Biochemist: The target is the regulatory protein RecX from Oceanospirillales, possibly just one domain of it: MTEQDVLLRRAAMDLLARREHSRKELHNKLRGRAEEPEVLEQVLDRLEEDNLLSDGRFVESFVRARIGKGHGPVRIRQELQQKGIAGEECQIALEEADVDWYELARDCRQRKFGQATPVDNRDRARQMRYLQYRGFEMDAINHAIRAYQD

The starting binder is a nanobody: EVQLVESGGGLVQAGDSLRLSCTASGRTSSFRPRAWFRQAPGKEREFVSVILTLFGRTDYADSVRGRFSISADSAKNTVYLQMNSLKPEDTAVYYCAVGAPGVRYDEVRDGKYAHWGQGTQVTVSS

The predicted pose of the binder on its target:
């Protein structure tokens, strides 16, 4: 084991001790410390073999946190892809999370704008734009906007 | 290459409990289901239980629901099948399996499985 291997592993472990990372995210944070790119890849491979680095645990943690912030599936997918999670794995994660996106969109609208439905068409468009920015699809957005009785 | 090793089988009396383990050697993916199947003499292999380890969702064959429980320990790359209230009709060779890439939740009972263990015998006497 080289001195570079030891330093990279220690830096990786410090980051992982704070939270889960995807392989791509950890790679990006450490690439500037690696004298040779292949050494970093070997360190990350060993961390995965030791189950200290896991895209799966990262995805679980990330998705739960984003649902808690009221983010929709379009935004969560885009963010996961930026972190190096393949599209098929993103789809699996969003399906397995078993989220009621209609209810989440409704809750998100109510927290931002209050219980009252939009007062006019301009207000409706403003609220729809916000929910789209949060990553919801149009069917969930329409559900969240309409007047609704329990 | 993923290799699966089952353990924990044996001979027990009706009403007893038994826990099977399935340890994977090599890297496994949280995005692929882990399942148990069983095959009794003269019968086709049948689905028993599955765990989707990403979020921990589970499913069970109707014949074992309420009696069997599947769980996972990702740190040990191991999946467990806790079998309670065993009946003679539970007698079979139990196989663990890893789903093929892309197997979805609604396909896990009939989906393709890419890697299989060698099996462990469970025998339940009256």
């Amino acid at each position: 084991m080289t001195e570079q291997d030891v330093l990279l592993r220690r830096a990786a472990m410090d980051l992982l001790a704070r939270r889960e990372h995807s392989r791509k995210e950890l790679h990006n944070k450490l690439r500037g410390r690696a004298e040779e790119p292949e050494v970093l890849e070997q360190v990350l491979d060993r961390l995965e073999e030791d189950n200290l680095l896991s895209d799966g645990r990262f995805v679980e943690s990330f998705v739960r946190a984003r649902i808690g912030k009221g983010h929709g599936p379009v935004r969560i997918r885009q963010e996961l892809q930026q972190k190096g999670i393949a599209g098929e794995e993103c789809q699996i994660a969003l399906e397995e999370a078993d989220v009621d996106w209609y209810e989440l969109a409704r809750d998100c609208r109510q927290r931002k704008f209050g219980q009252a439905t939009p007062v006019d068409n301009r207000d409706r468009a403003r609220q729809m734009r916000y929910l789209q920015y949060r990553g919801f699809e149009m069917d969930a957005i329409n559900h969240a906007i309409r007047a609704y009785q329990d | 290459e993923v290799q699966l090793v089952e353990s924990g089988g044996g001979l027990v009396q009706a009403g007893d409990s038994l826990r099977l383990s399935c340890t994977a050697s090599g890297r496994t993916s949280s995005f692929r289901p882990r399942a148990w199947f069983r095959q009794a003499p003269g019968k086709e292999r049948e689905f028993v239980s599955v765990i989707l380890t990403l979020f921990g969702r589970t499913d069970y064959a109707d014949s074992v629901r309420g009696r069997f429980s599947i769980s996972a320990d990702s740190a040990k790359n191991t999946v467990y099948l806790q079998m309670n209230s065993l009946k003679p009709e539970d007698t079979a060779v139990y196989y663990c399996a890893v789903g093929a890439p892309g197997v979805r939740y609604d396909e896990v009972r009939d989906g393709k499985y890419a890697h299989w263990g060698q099996g462990t015998q469970v025998t339940v006497s009256s």

Where does it sit?

Structural biologist: On a mostly helical surface, where target Val59, Val63, Ile92, Ala93 and Ala97 form a nonpolar patch bordered by acidic residues. The binder covers it with Phe31 from CDR1 and Leu54 and Phe55 from CDR2. Numbering runs sequentially along each chain, not by an antibody scheme. Every structure and outcome here is computed, with no assay behind it.

Biochemist: Taking that nanobody as the working design, what do S30A and R34M do?

Structural biologist: The mutant comes out about level in the prediction, so neither edit stays. In CDR1, Ser30 grazes target Ser54 and Gly56, while alanine grazes only Gly56. Binder position 34 makes no stable contact either way.

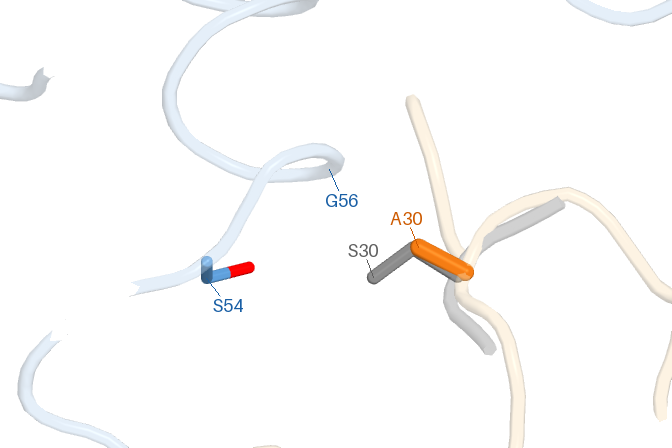
S30A beside target Ser54 and Gly56, with the old side chain gray, the new one orange and target residues blue. Throughout, dashed lines are the polar contacts of just the one model drawn; the text follows the consensus of the predictions, so the two can differ.

Biochemist: What about L54Y with F55R?

Structural biologist: That is a far poorer predicted binder. Leu54 normally rests on target Gly56, Val59 and Ala93, and Phe55 on target Glu60, Val63, Arg64, Ala93, Glu96 and Ala97. The mutant sits differently: Tyr54 has no lasting contact, and Arg55 pairs with target Glu48, near the like charge of target Arg23. Probably the more polar pair suits the patch badly.

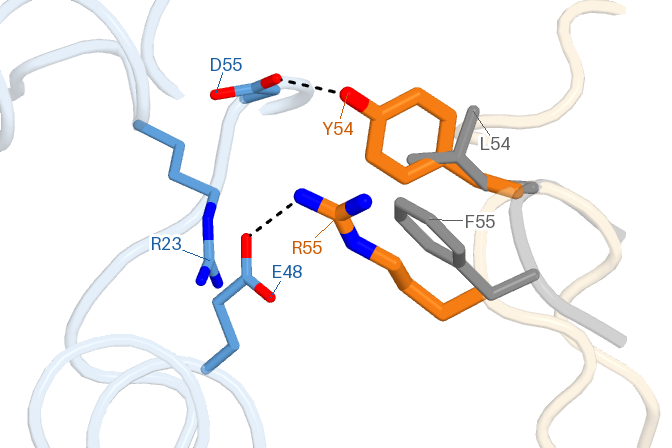
L54Y and F55R with target Arg23, Glu48 and Asp55, the old binder overlaid on the new pose.

Biochemist: And L52V, also in CDR2?

Structural biologist: It falls far behind in the prediction. Leu52 lies against target Glu96, and with valine the binder cannot be placed reliably. A shorter side chain that branches nearer the backbone may lose that contact or distort the loop.

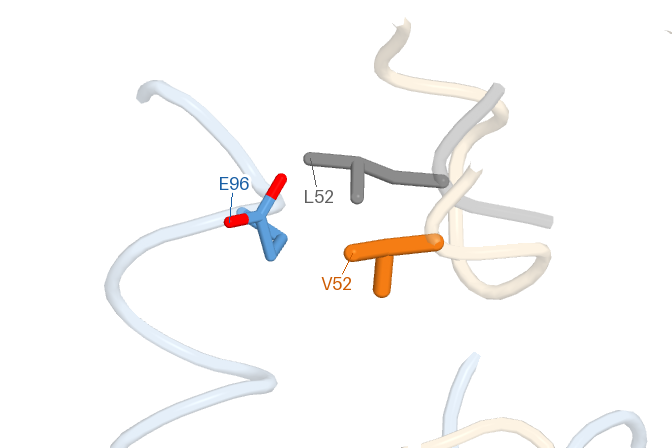
L52V beside target Glu96.

Biochemist: How do F31D and F55G fare together?

Structural biologist: They make a much poorer predicted binder. Phe31 normally covers target Gly56, Val59, Glu89 and Ile92, and without both rings no dependable pose emerges. Aspartate brings negative charge toward an acidic surface and glycine leaves a gap, so either could be responsible.

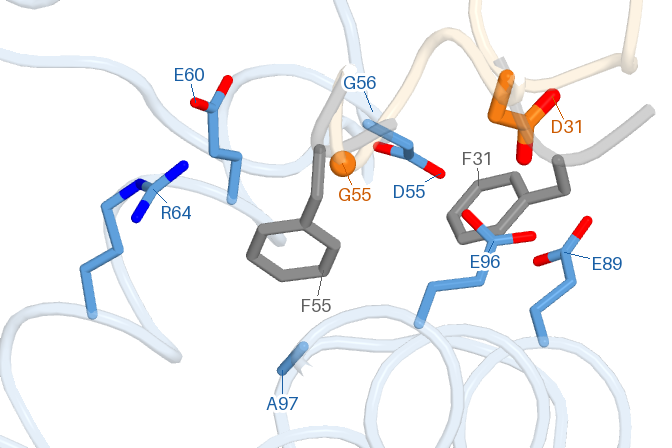
F31D and F55G overlaid on the earlier pose, with target Gly56, Glu60, Arg64, Glu89 and Glu96.

Biochemist: What does L54M do?

Structural biologist: It comes out behind in the prediction. Methionine keeps target Val59 and Ala93 but trades Gly56 for Glu96, with which binder positions 54 and 55 both gain backbone hydrogen bonds. Meanwhile Phe31 shifts from target Ile92 to Ile85, and Phe55 loses target Ala93. The longer chain seems to disturb its neighbours' fit.

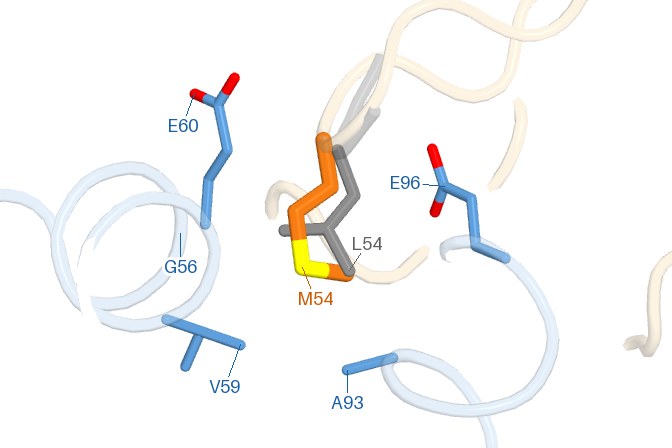
L54M among target Gly56, Val59, Glu60, Ala93 and Glu96.

Biochemist: And T28I with S30A, in CDR1?

Structural biologist: This mutant is a better predicted binder and becomes the working design. The contacts don't explain why. Binder position 28 has no stable contact before or after, Ala30 only brushes target Gly56, and framework Ser74 loses its backbone hydrogen bond to target Asn51. S30A changes little alongside R34M, but neither of the present edits appears alone.

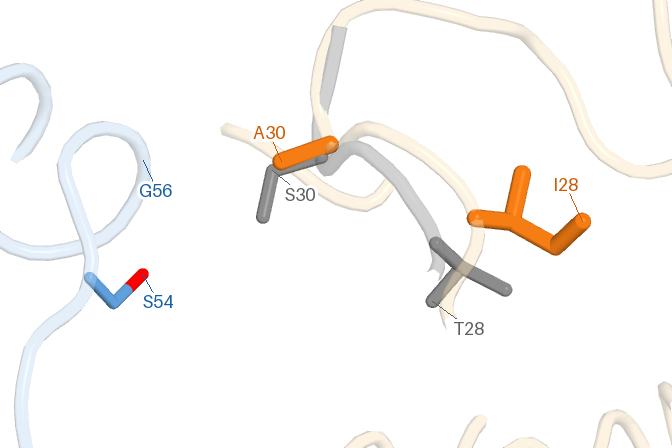
T28I and S30A, with target Ser54 and Gly56.

Biochemist: What happens with L52F and F55Y?

Structural biologist: The prediction puts them far behind. Leu52's contact with target Glu96 and Phe55's broad footprint give way to an uncertain placement. Both edits add bulk, and tyrosine adds a hydroxyl that is costly to bury, so the fit may be too tight for them.

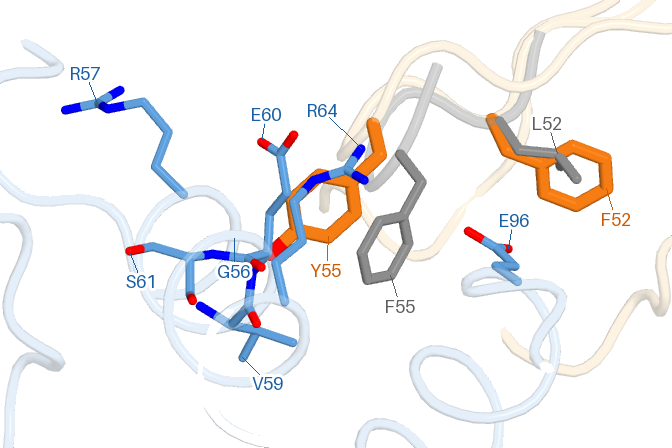
L52F and F55Y overlaid on the earlier pose, with target Val59, Glu60, Arg64 and Glu96.

Biochemist: How about R57H in CDR2 with Y105R in CDR3?

Structural biologist: The pair comes out ahead in the prediction, and both edits are carried forward. Binder Arg57 hydrogen-bonds to the backbone of target Glu95 and Glu96 and forms a salt bridge with Asp98. Histidine keeps only the packing and backbone bond at Glu96. Arg105 takes over the Asp98 bridge, where Tyr105 has no regular partner. Sharing the acidic edge between two loops may help, though the edits can't be separated.

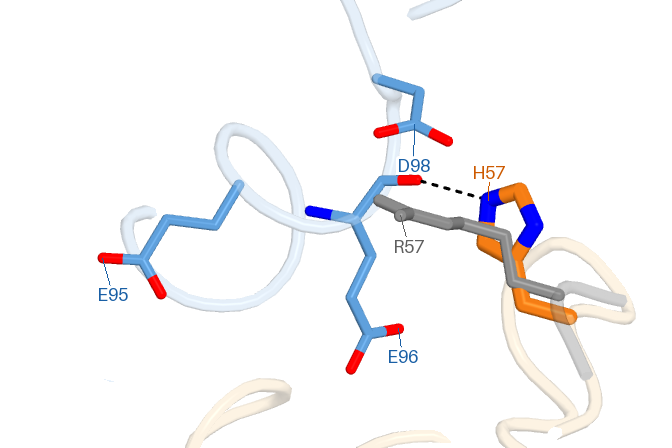
R57H beside target Glu95, Glu96 and Asp98.

Biochemist: And F31K with L54D?

Structural biologist: Predicted binding is far poorer. In the working design, Phe31 lies on target Val59 and Glu89, and Leu54 on target Gly56, Val59 and Ala93. The mutant finds no convincing position, plausibly because charged groups must shed water to cover that largely nonpolar surface.

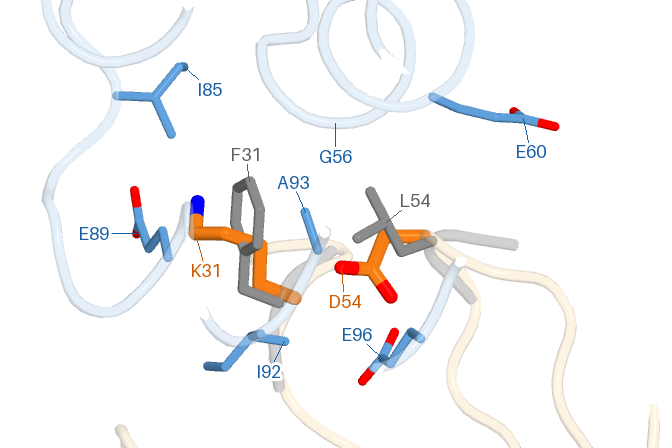
F31K and L54D overlaid on the earlier pose, with target Gly56, Glu60, Glu89, Ile92 and Ala93.

Biochemist: What do R27N and P101N do?

Structural biologist: They land behind in the prediction. In CDR1, Arg27 leans on target Asn51, whereas asparagine hydrogen-bonds to the backbone of target Glu48. In CDR3, position 101 just skims target Glu88 either way. Losing positive charge near an acidic surface could matter, as could loosening the loop.

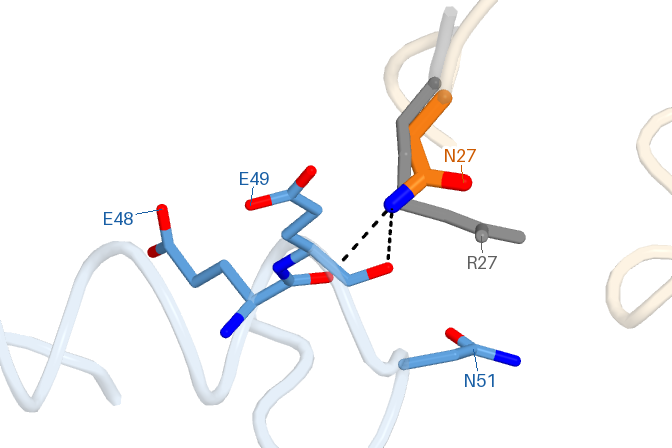
R27N beside target Glu48, Glu49 and Asn51.

Biochemist: And P101K alone?

Structural biologist: The prediction is essentially unchanged, so proline stays. Lysine, like proline, only skims target Glu88 and forms no salt bridge. Proline thus seems dispensable, which casts suspicion on R27N in the previous mutant without proving it.

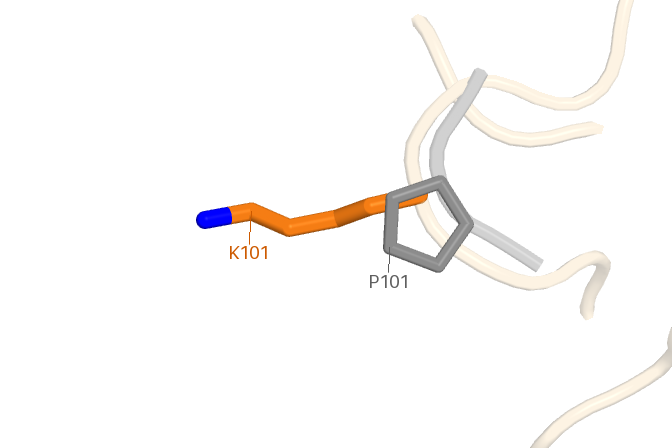
P101K, with no target residue near enough to draw.

Biochemist: What about D110P, further along CDR3?

Structural biologist: It gives a better predicted binder and joins the working design. Neither residue holds a target contact, so the effect looks indirect. Binder Phe55 gains a backbone hydrogen bond to target Glu60, and His57 a hydrogen bond to target Glu96. Binder Arg104 leaves target Gln91 and gains a salt bridge with Glu88, while Arg105 loses its bridge to target Asp98. Proline may reshape the loop, or removing a negative charge may help.

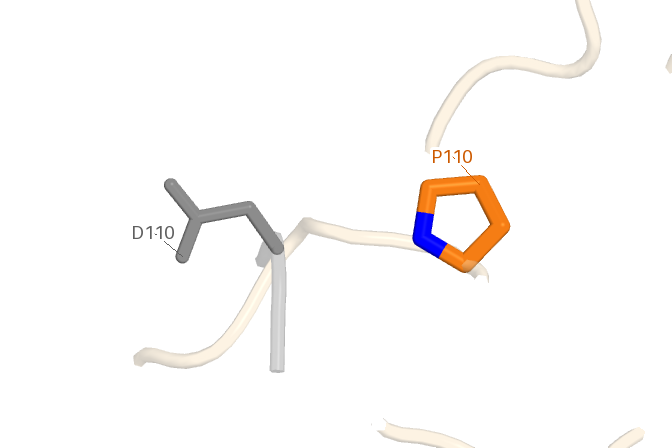
D110P, with the old binder overlaid on the new pose and no target residue near enough to draw.

Biochemist: How do L54I and F55I fare?

Structural biologist: They come out far behind in the prediction. Leu54 and Phe55 span the patch from target Gly56 to Ala97, but the isoleucine pair yields no trustworthy pose. Being hydrophobic is apparently not enough, and shape matters too.

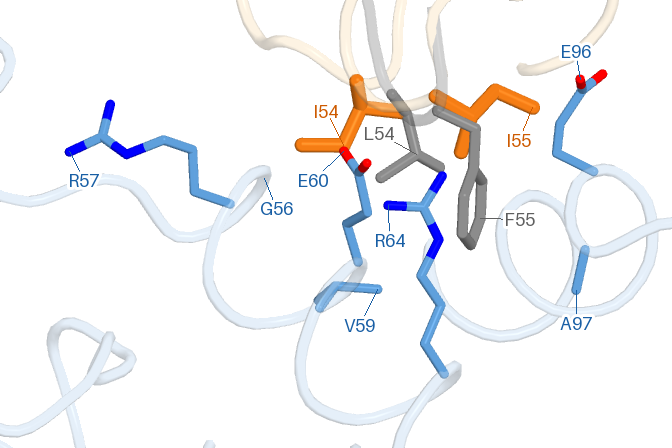
L54I and F55I overlaid on the earlier pose, with target Gly56, Val59, Glu60, Arg64, Glu96 and Ala97.

Biochemist: And R27K with R105Y?

Structural biologist: That mutant is a much poorer predicted binder. Arg27's hydrogen bond and packing with target Asn51 become a glancing lysine contact with target Glu48. Arg105, now salt-bridged to target Glu96, gives way to a tyrosine that lies against it and makes a backbone hydrogen bond. Binder Arg104 moves from target Glu88 and Ile92 toward Glu95 and Glu96, and His57 loses a hydrogen bond to Glu96, though binder Gly102 gains one to Glu88. The rearranged polar network may be the cost, but neither edit is isolated.

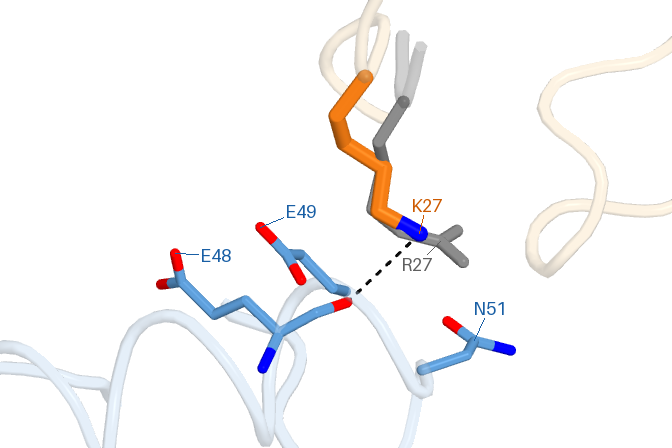
R27K beside target Glu48, Glu49 and Asn51.

Biochemist: What does L54R do by itself?

Structural biologist: It drops far behind in the prediction. Leu54 nestles against target Gly56, Val59, Glu60 and Ala93, and arginine leaves the binder's placement unresolved. Despite the acids nearby, this spot seems to need a compact nonpolar group.

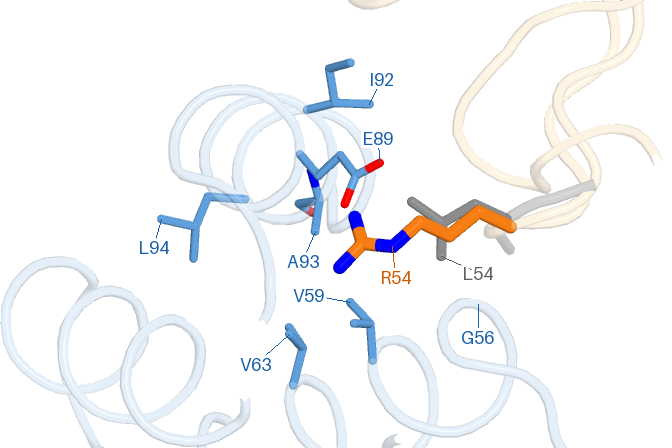
L54R overlaid on the earlier pose, with target Gly56, Val59, Val63, Glu89, Ile92 and Ala93.

Biochemist: And L54Y with F55P?

Structural biologist: The result is a far poorer predicted binder. The pose changes and both positions leave the patch, with Tyr54 merely brushing target Asp55 and Pro55 target Glu48. Tyrosine may be too large, while proline removes the aromatic ring and constrains the backbone.

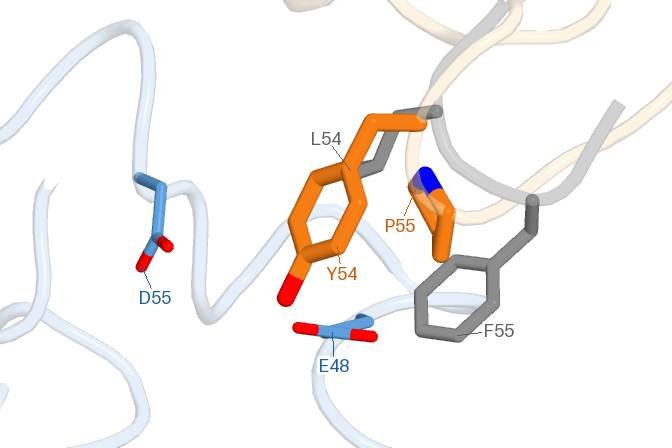
L54Y and F55P with target Glu48 and Asp55, the old binder overlaid on the new pose.

Biochemist: What about F55N with H57N?

Structural biologist: This mutant also ends up far behind in the prediction. Phe55's packing around target Val63 and Ala97 and His57's hydrogen bonds to target Glu96 give way to no reliable pose. Losing the ring is a likely cause, although H57N may contribute.

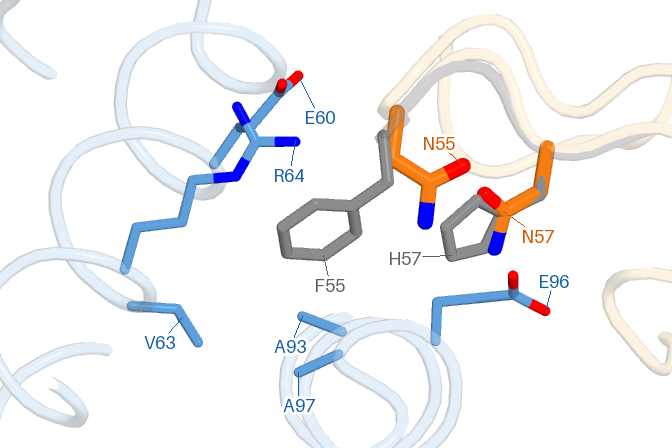
F55N and H57N overlaid on the earlier pose, with target Glu60, Val63, Arg64, Ala93, Glu96 and Ala97.

Biochemist: Which design is best overall?

Structural biologist: The one carrying T28I, S30A, R57H, Y105R and D110P. It is a far better predicted binder than the start, with a confidently modelled interface. Its sequence is: EVQLVESGGGLVQAGDSLRLSCTASGRISAFRPRAWFRQAPGKEREFVSVILTLFGHTDYADSVRGRFSISADSAKNTVYLQMNSLKPEDTAVYYCAVGAPGVRRDEVRPGKYAHWGQGTQVTVSS

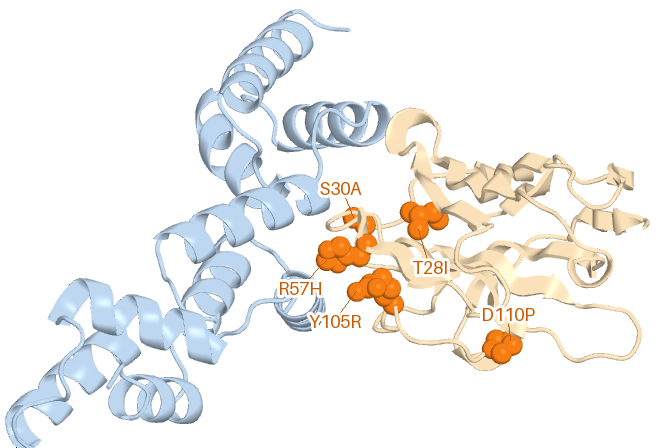
The whole final complex, with the target pale blue, the binder pale orange and side chains that differ from the start as orange spheres.

Biochemist: So what does this target want from a binder?

Structural biologist: The predictions favor a closely fitted nonpolar centre: binder Phe31 over target Val59 and Ile92, Leu54 over target Gly56, Val59 and Ala93, Phe55 over target Val63, Ala93 and Ala97, and Leu52 against target Glu96. Single edits support both leucines. The case for the phenylalanines rests on their contacts and on paired edits.

Around that centre, they favor hydrogen-bond donors and positive charge. Binder His57 and Arg105 engage target Glu96, Arg104 pairs with target Glu88 and Glu95, and Arg27 reaches target Asn51. Proline is preferred to aspartate at binder position 110, away from the interface.

They argue against putting charge into the centre, removing its rings, or changing the size or branching of its side chains, even by an edit as mild as leucine to valine.